# Fitting a helical minibinder to ribosomal protein uS11

This site asks a binder to cover exposed aromatic and aliphatic side chains on a β-sheet while accommodating the polar groups, lysines and arginines around them. The target is small ribosomal subunit protein uS11 from Flavobacterium psychrophilum, and the binder has 91 residues. All structures and binding effects here are computed, not measured.

Target sequence: MAKASTKKRKVIVESIGEAHISATFNNIIISLTNKKGEVVSWSSAGKMGFRGSKKNTPYAAQMAAEDCSKVAMEAGMKKVKVYVKGPGNGRESAIRSLHNAGIEVTEIIDVTPLPHNGCRPPKRRRV

Starting binder: GLSPEDEEFLEDFEEEMEEAGEVVPEPSIARAETNLGAFLLRYAVENLSSEEAKEEAREIFEEIMRRMAEERELYREPVEEARRLARELLQ

Each candidate is made from, and compared with, the best design so far, called the parent sequence.

## Helix 2 and the end of helix 3

The first candidate puts threonine in place of binder Glu71, which only grazes target Arg120. The change is predicted to be neutral and is not kept. Thr71 makes no lasting contact, suggesting that little was at stake here.

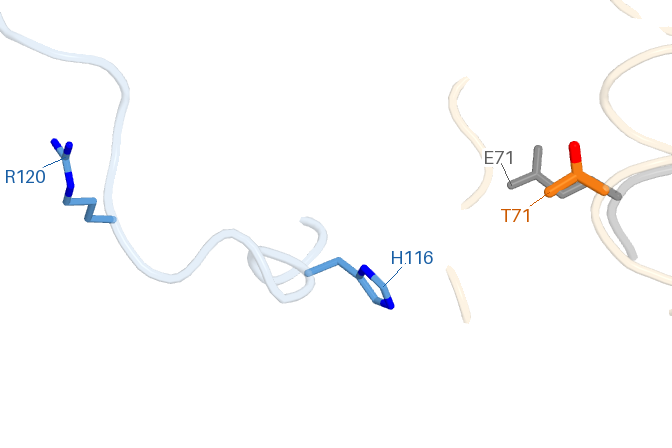
Threonine (orange) in place of binder Glu71 (gray), with target His116 and Arg120 in blue. Each close-up shows one of several predicted models, with close polar atoms joined by dashes; the description keeps to bonds found in a majority of the models.

Glutamine in place of binder Tyr43 removes a ring that lies against target Trp42 and Lys47. Computed binding goes down, so tyrosine stays. Gln43 hydrogen-bonds to target Asn27 and Ser44, but the binder shifts and its Asp12 loses a salt bridge to target Lys55. The new polar contacts probably cannot make up for the aromatic packing.

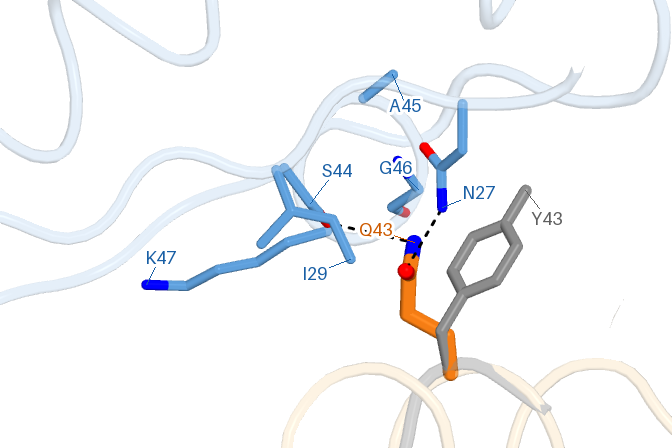
Glutamine in place of binder Tyr43, with the old binder overlaid on the new pose, near target Asn27, Ser44 and Lys47.

Isoleucine in place of binder Arg72 alters a loop residue that brushes target His116. This candidate is predicted to bind slightly more tightly and becomes the parent sequence. Ile72 has no persistent target partner, so the contacts do not explain the gain.

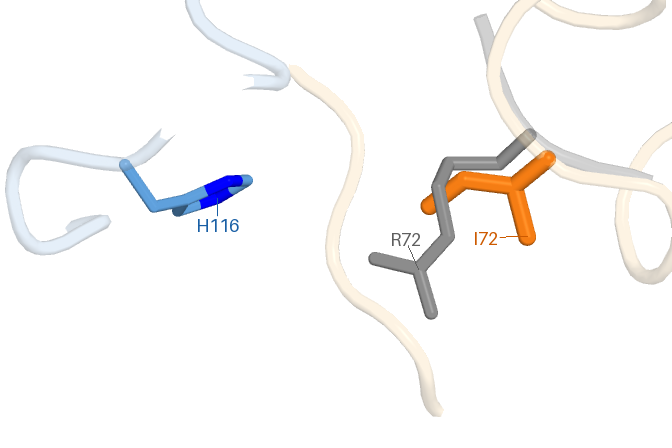
Isoleucine in place of binder Arg72, with target His116.

The next candidate combines leucine in place of binder Ala32 with glutamine in place of Tyr43. Ala32 sits against target His20 and Gly37, sharing a backbone hydrogen bond with the glycine, while Tyr43 covers target Trp42 and Lys47. Computed binding falls steeply, and neither change is kept. The binder docks differently, with Leu32 against target His20 and Lys85, and Gln43 again bonded to target Asn27 and Ser44. Leucine may be too bulky for the close backbone approach, but it is never tested alone.

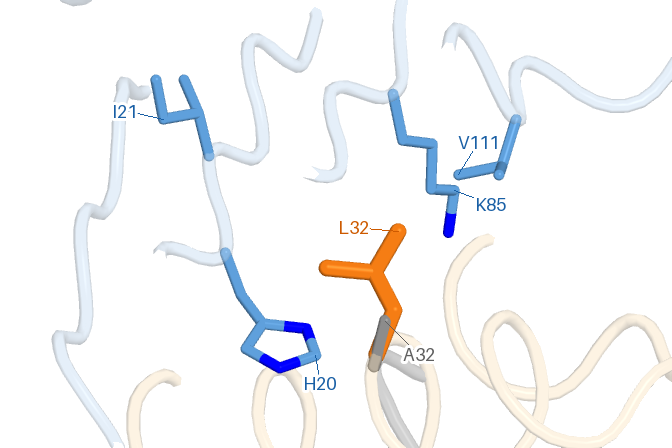
Leucine in place of binder Ala32, with the old binder overlaid on the new pose, near target His20, Lys85 and Val111.

Methionine in place of binder Ile29 changes the side chain resting on target His20, Tyr83 and Val111. The result is predicted to bind more weakly, and isoleucine remains. Met29 reaches the same partners, although binder Glu19 loses its backbone hydrogen bond to target Lys85. A long, flexible chain may fit this patch less well than a compact, branched one.

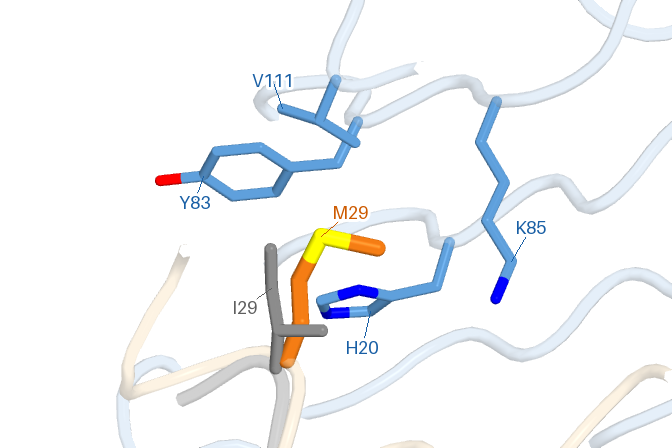
Methionine in place of binder Ile29, with target His20, Tyr83, Lys85 and Val111.

Binder Asn35 touches target Glu38 and Val39 and hydrogen-bonds to the valine's backbone. With isoleucine in place of Asn35, computed binding is about the same, and the parent sequence stands. Ile35 touches only target Val39, where nonpolar packing perhaps offsets the lost bond.

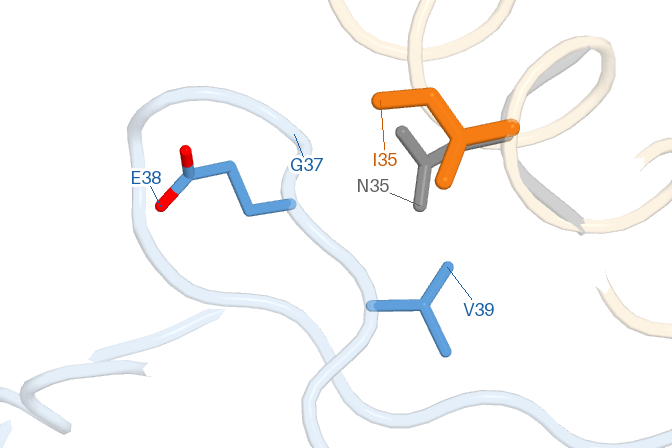
Isoleucine in place of binder Asn35, with target Gly37, Glu38 and Val39.

## The target's basic tail

Tyrosine in place of binder Glu14 removes a helix 1 acid that lies against target Lys123. This is predicted to be neutral and is not carried forward. Tyr14 contacts target Lys123 and Arg124 and hydrogen-bonds to the backbone of Pro122 and Arg124. The tail is probably mobile, which could make extra contacts with it worth little.

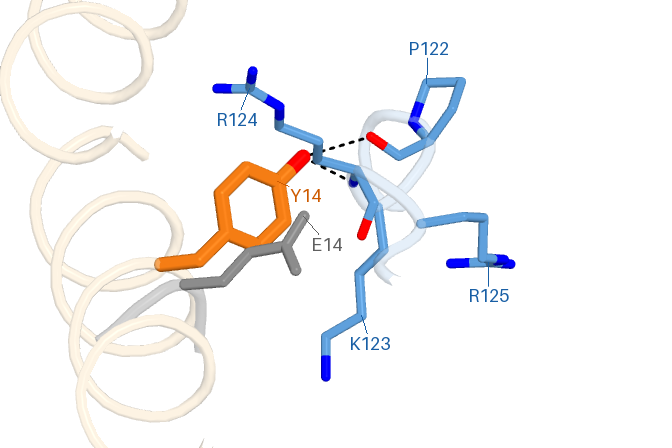
Tyrosine in place of binder Glu14, with target Pro122, Lys123 and Arg124.

Another candidate has asparagine in place of binder Glu71, which has no stable target contact in the current parent sequence. Computed binding holds level, so glutamate stays. Asn71 meets target Asn117, another tail contact that seems to add little.

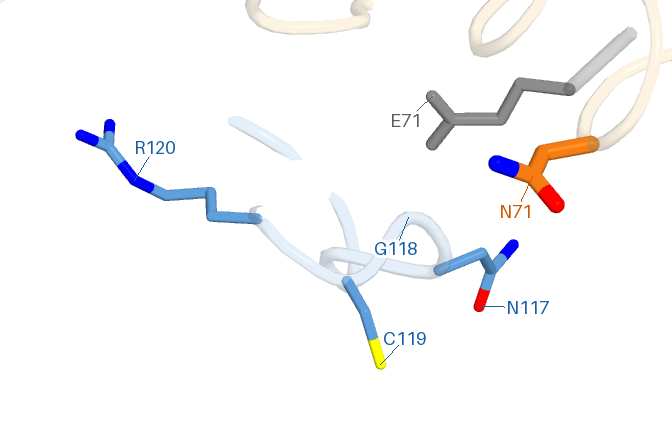
Asparagine in place of binder Glu71, with target Asn117 through Arg120.

## The sheet face and its rim

Tryptophan in place of binder Tyr43 enlarges the ring that meets target Trp42 and Lys47. The change is predicted to be neutral, and tyrosine is retained. Trp43 keeps both partners and adds target Gly46. Taken with the glutamine result, this suggests that an aromatic face matters more than its exact size.

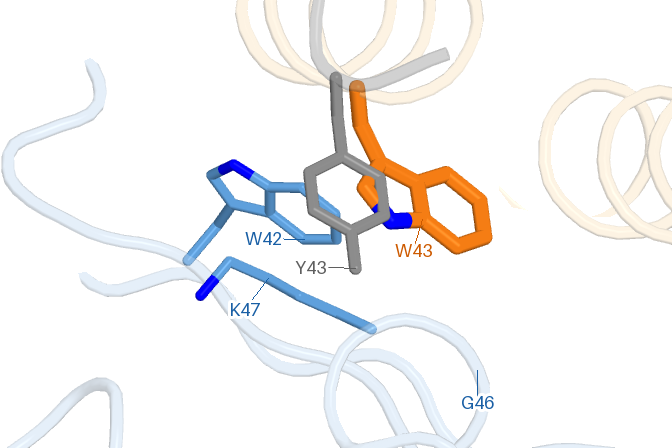
Tryptophan in place of binder Tyr43, with target Trp42, Gly46 and Lys47.

On helix 1, methionine goes in place of binder Glu19, which touches target Thr24 and Ile29, hydrogen-bonds to that threonine and has a backbone hydrogen bond with target Lys85. Computed binding goes up, and Met19 joins Ile72 in the parent sequence. In this model the methionine simply rests against target Thr24. Burying a carboxylate costs hydration energy, so an uncharged chain of similar length plausibly suits this spot better.

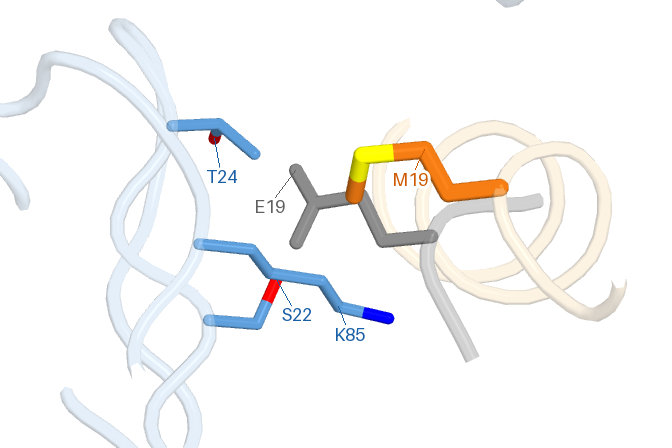
Methionine in place of binder Glu19, with the old binder overlaid on the new pose, near target Ser22, Thr24 and Lys85.

Binder Ser28 hydrogen-bonds to target Glu18 and touches target Lys36. Tryptophan in place of Ser28 leaves computed binding essentially unchanged and is set aside. Trp28 lies against target Tyr83 and hydrogen-bonds to it, while binder Arg31 and Ala32 lose their packing with target Gly37. These gains and losses may cancel.

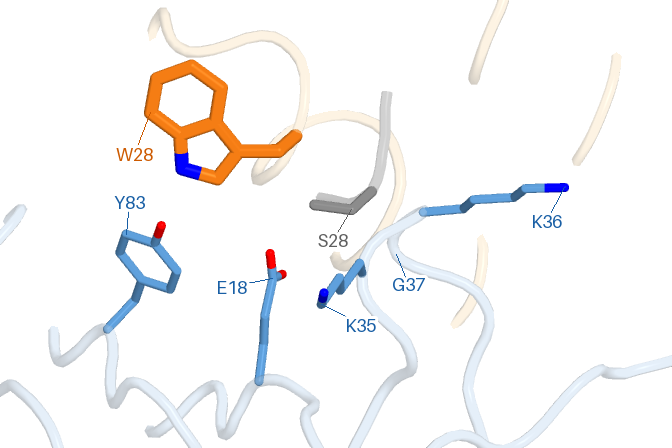
Tryptophan in place of binder Ser28, with target Glu18, Lys36, Gly37 and Tyr83.

Histidine in place of binder Phe39 comes together with arginine in place of binder Glu71. Phe39 covers target Val39 and Trp42, whereas Glu71 has no regular partner. The pair is predicted to be beneficial, and both changes enter the parent sequence. His39 touches only target Val39, Arg71 makes no lasting contact, and the binder shifts, bringing its Val24 against target Pro113. The altered seating may be what helps, but neither change can be credited separately.

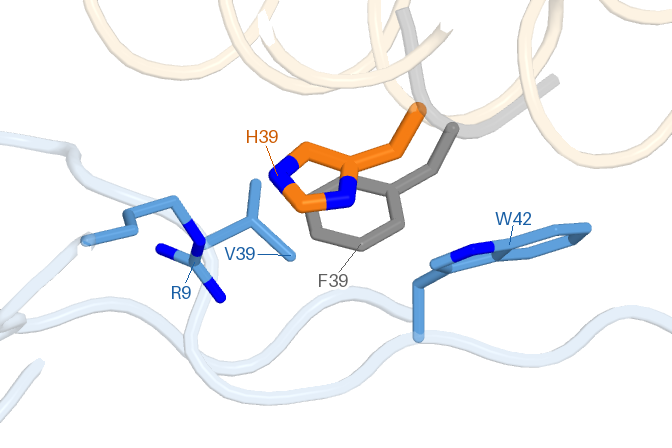
Histidine in place of binder Phe39, with target Arg9, Val39 and Trp42.

On helix 4, tyrosine in place of binder Leu89 changes a residue with no consistent target contact. Computed binding hardly moves, so leucine stays. Tyr89 just skims target Lys10, probably too lightly to matter.

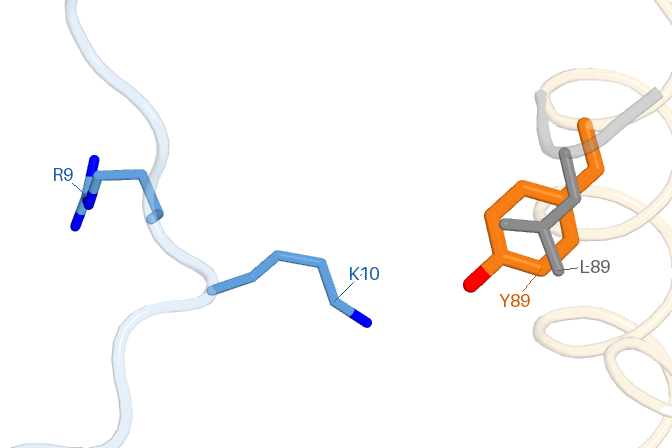
Tyrosine in place of binder Leu89, with target Arg9 and Lys10.

## The patch around target Tyr83

Valine in place of binder Ile29 trims one carbon from a side chain that now contacts target Tyr83 and Val111. Computed binding goes up slightly, and Val29 is carried forward. It keeps both partners, while binder Glu26 gains contact with the same pair and binder Val24 reaches target Val111. A smaller branched residue may let the neighboring loop settle closer, which also fits methionine's poorer showing.

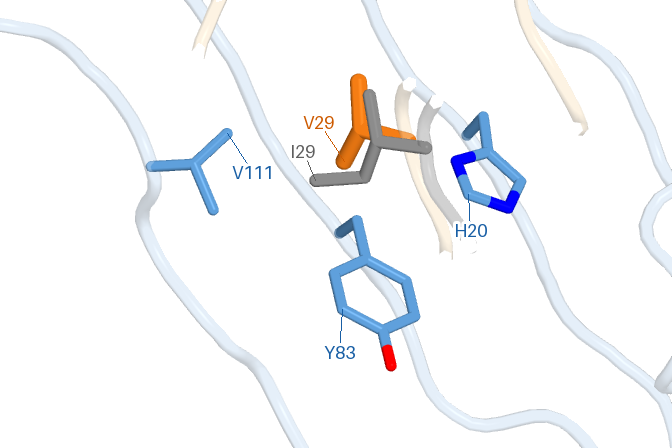
Valine in place of binder Ile29, with target His20, Tyr83 and Val111.

In this parent sequence, binder Ser28 touches and hydrogen-bonds to target Tyr83. Valine in place of Ser28 is predicted to be neutral and is not adopted. Val28 keeps the packing without the hydrogen bond, so that bond appears dispensable.

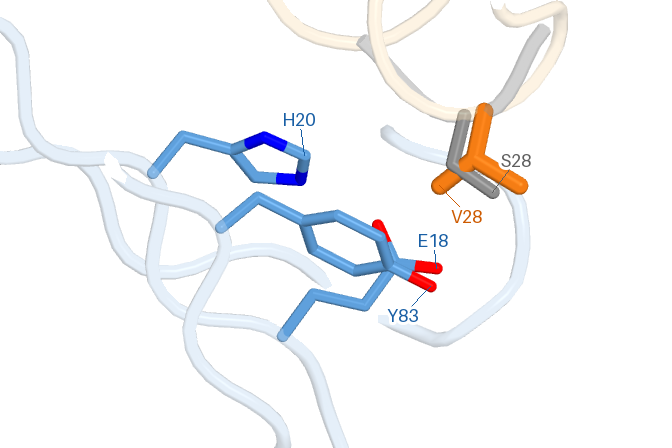
Valine in place of binder Ser28, with target Glu18, His20 and Tyr83.

Arginine in place of binder Ser28 puts a positive charge where the serine meets target Tyr83. The candidate is predicted to bind about as tightly as the parent sequence, which keeps serine. Arg28 stays against target Tyr83 and forms a salt bridge with target Glu18. The ion pair may only just repay the cost of desolvating and ordering a long side chain.

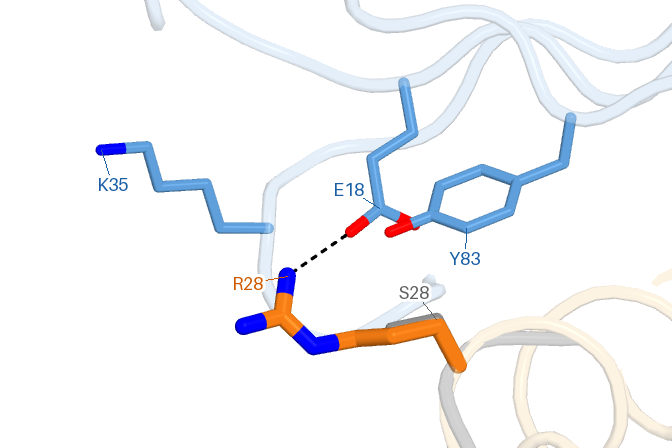
Arginine in place of binder Ser28, with target Glu18, Lys35 and Tyr83.

## The interface as a whole

The best design carries Met19, Val29, His39, Arg71 and Ile72, and is predicted to bind far more tightly than the starting binder.

Final binder: GLSPEDEEFLEDFEEEMEMAGEVVPEPSVARAETNLGAHLLRYAVENLSSEEAKEEAREIFEEIMRRMAERIELYREPVEEARRLARELLQ

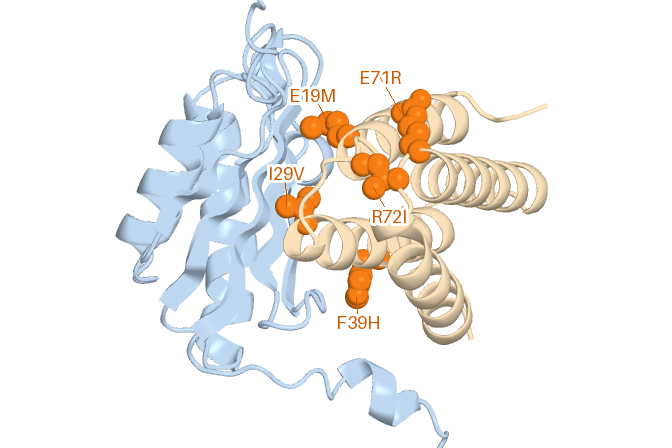
The final complex, with the target in pale blue, the binder in pale orange and side chains that differ from the start as orange spheres.

The predictions favor a largely nonpolar center with acids around it. In the final model, binder Met19 spreads across target Ser22, Thr24, Asn27, Ile28 and Ile29, while binder Leu36, Leu40 and Tyr43 gather around target Trp42. Binder Asp12, Glu15 and Glu33 between them form salt bridges to target Arg51, Lys55 and Lys85, and binder Glu16 hydrogen-bonds to target Asn27 and Ser44. These acids and the two leucines are never varied, so their roles rest on modelled contacts alone.

Among the binder positions tested, the predictions favor methionine over glutamate at 19, a small branched side chain at 29 and an aromatic ring at 43. His39 and Arg71 are supported only as a pair, and Ile72 is slightly preferred. Position 28 tolerates varied chemistry, and added contacts with the target's tail bring no clear computed gain. The models argue against methionine at 29, glutamine at 43 and, more tentatively, extra bulk in place of Ala32.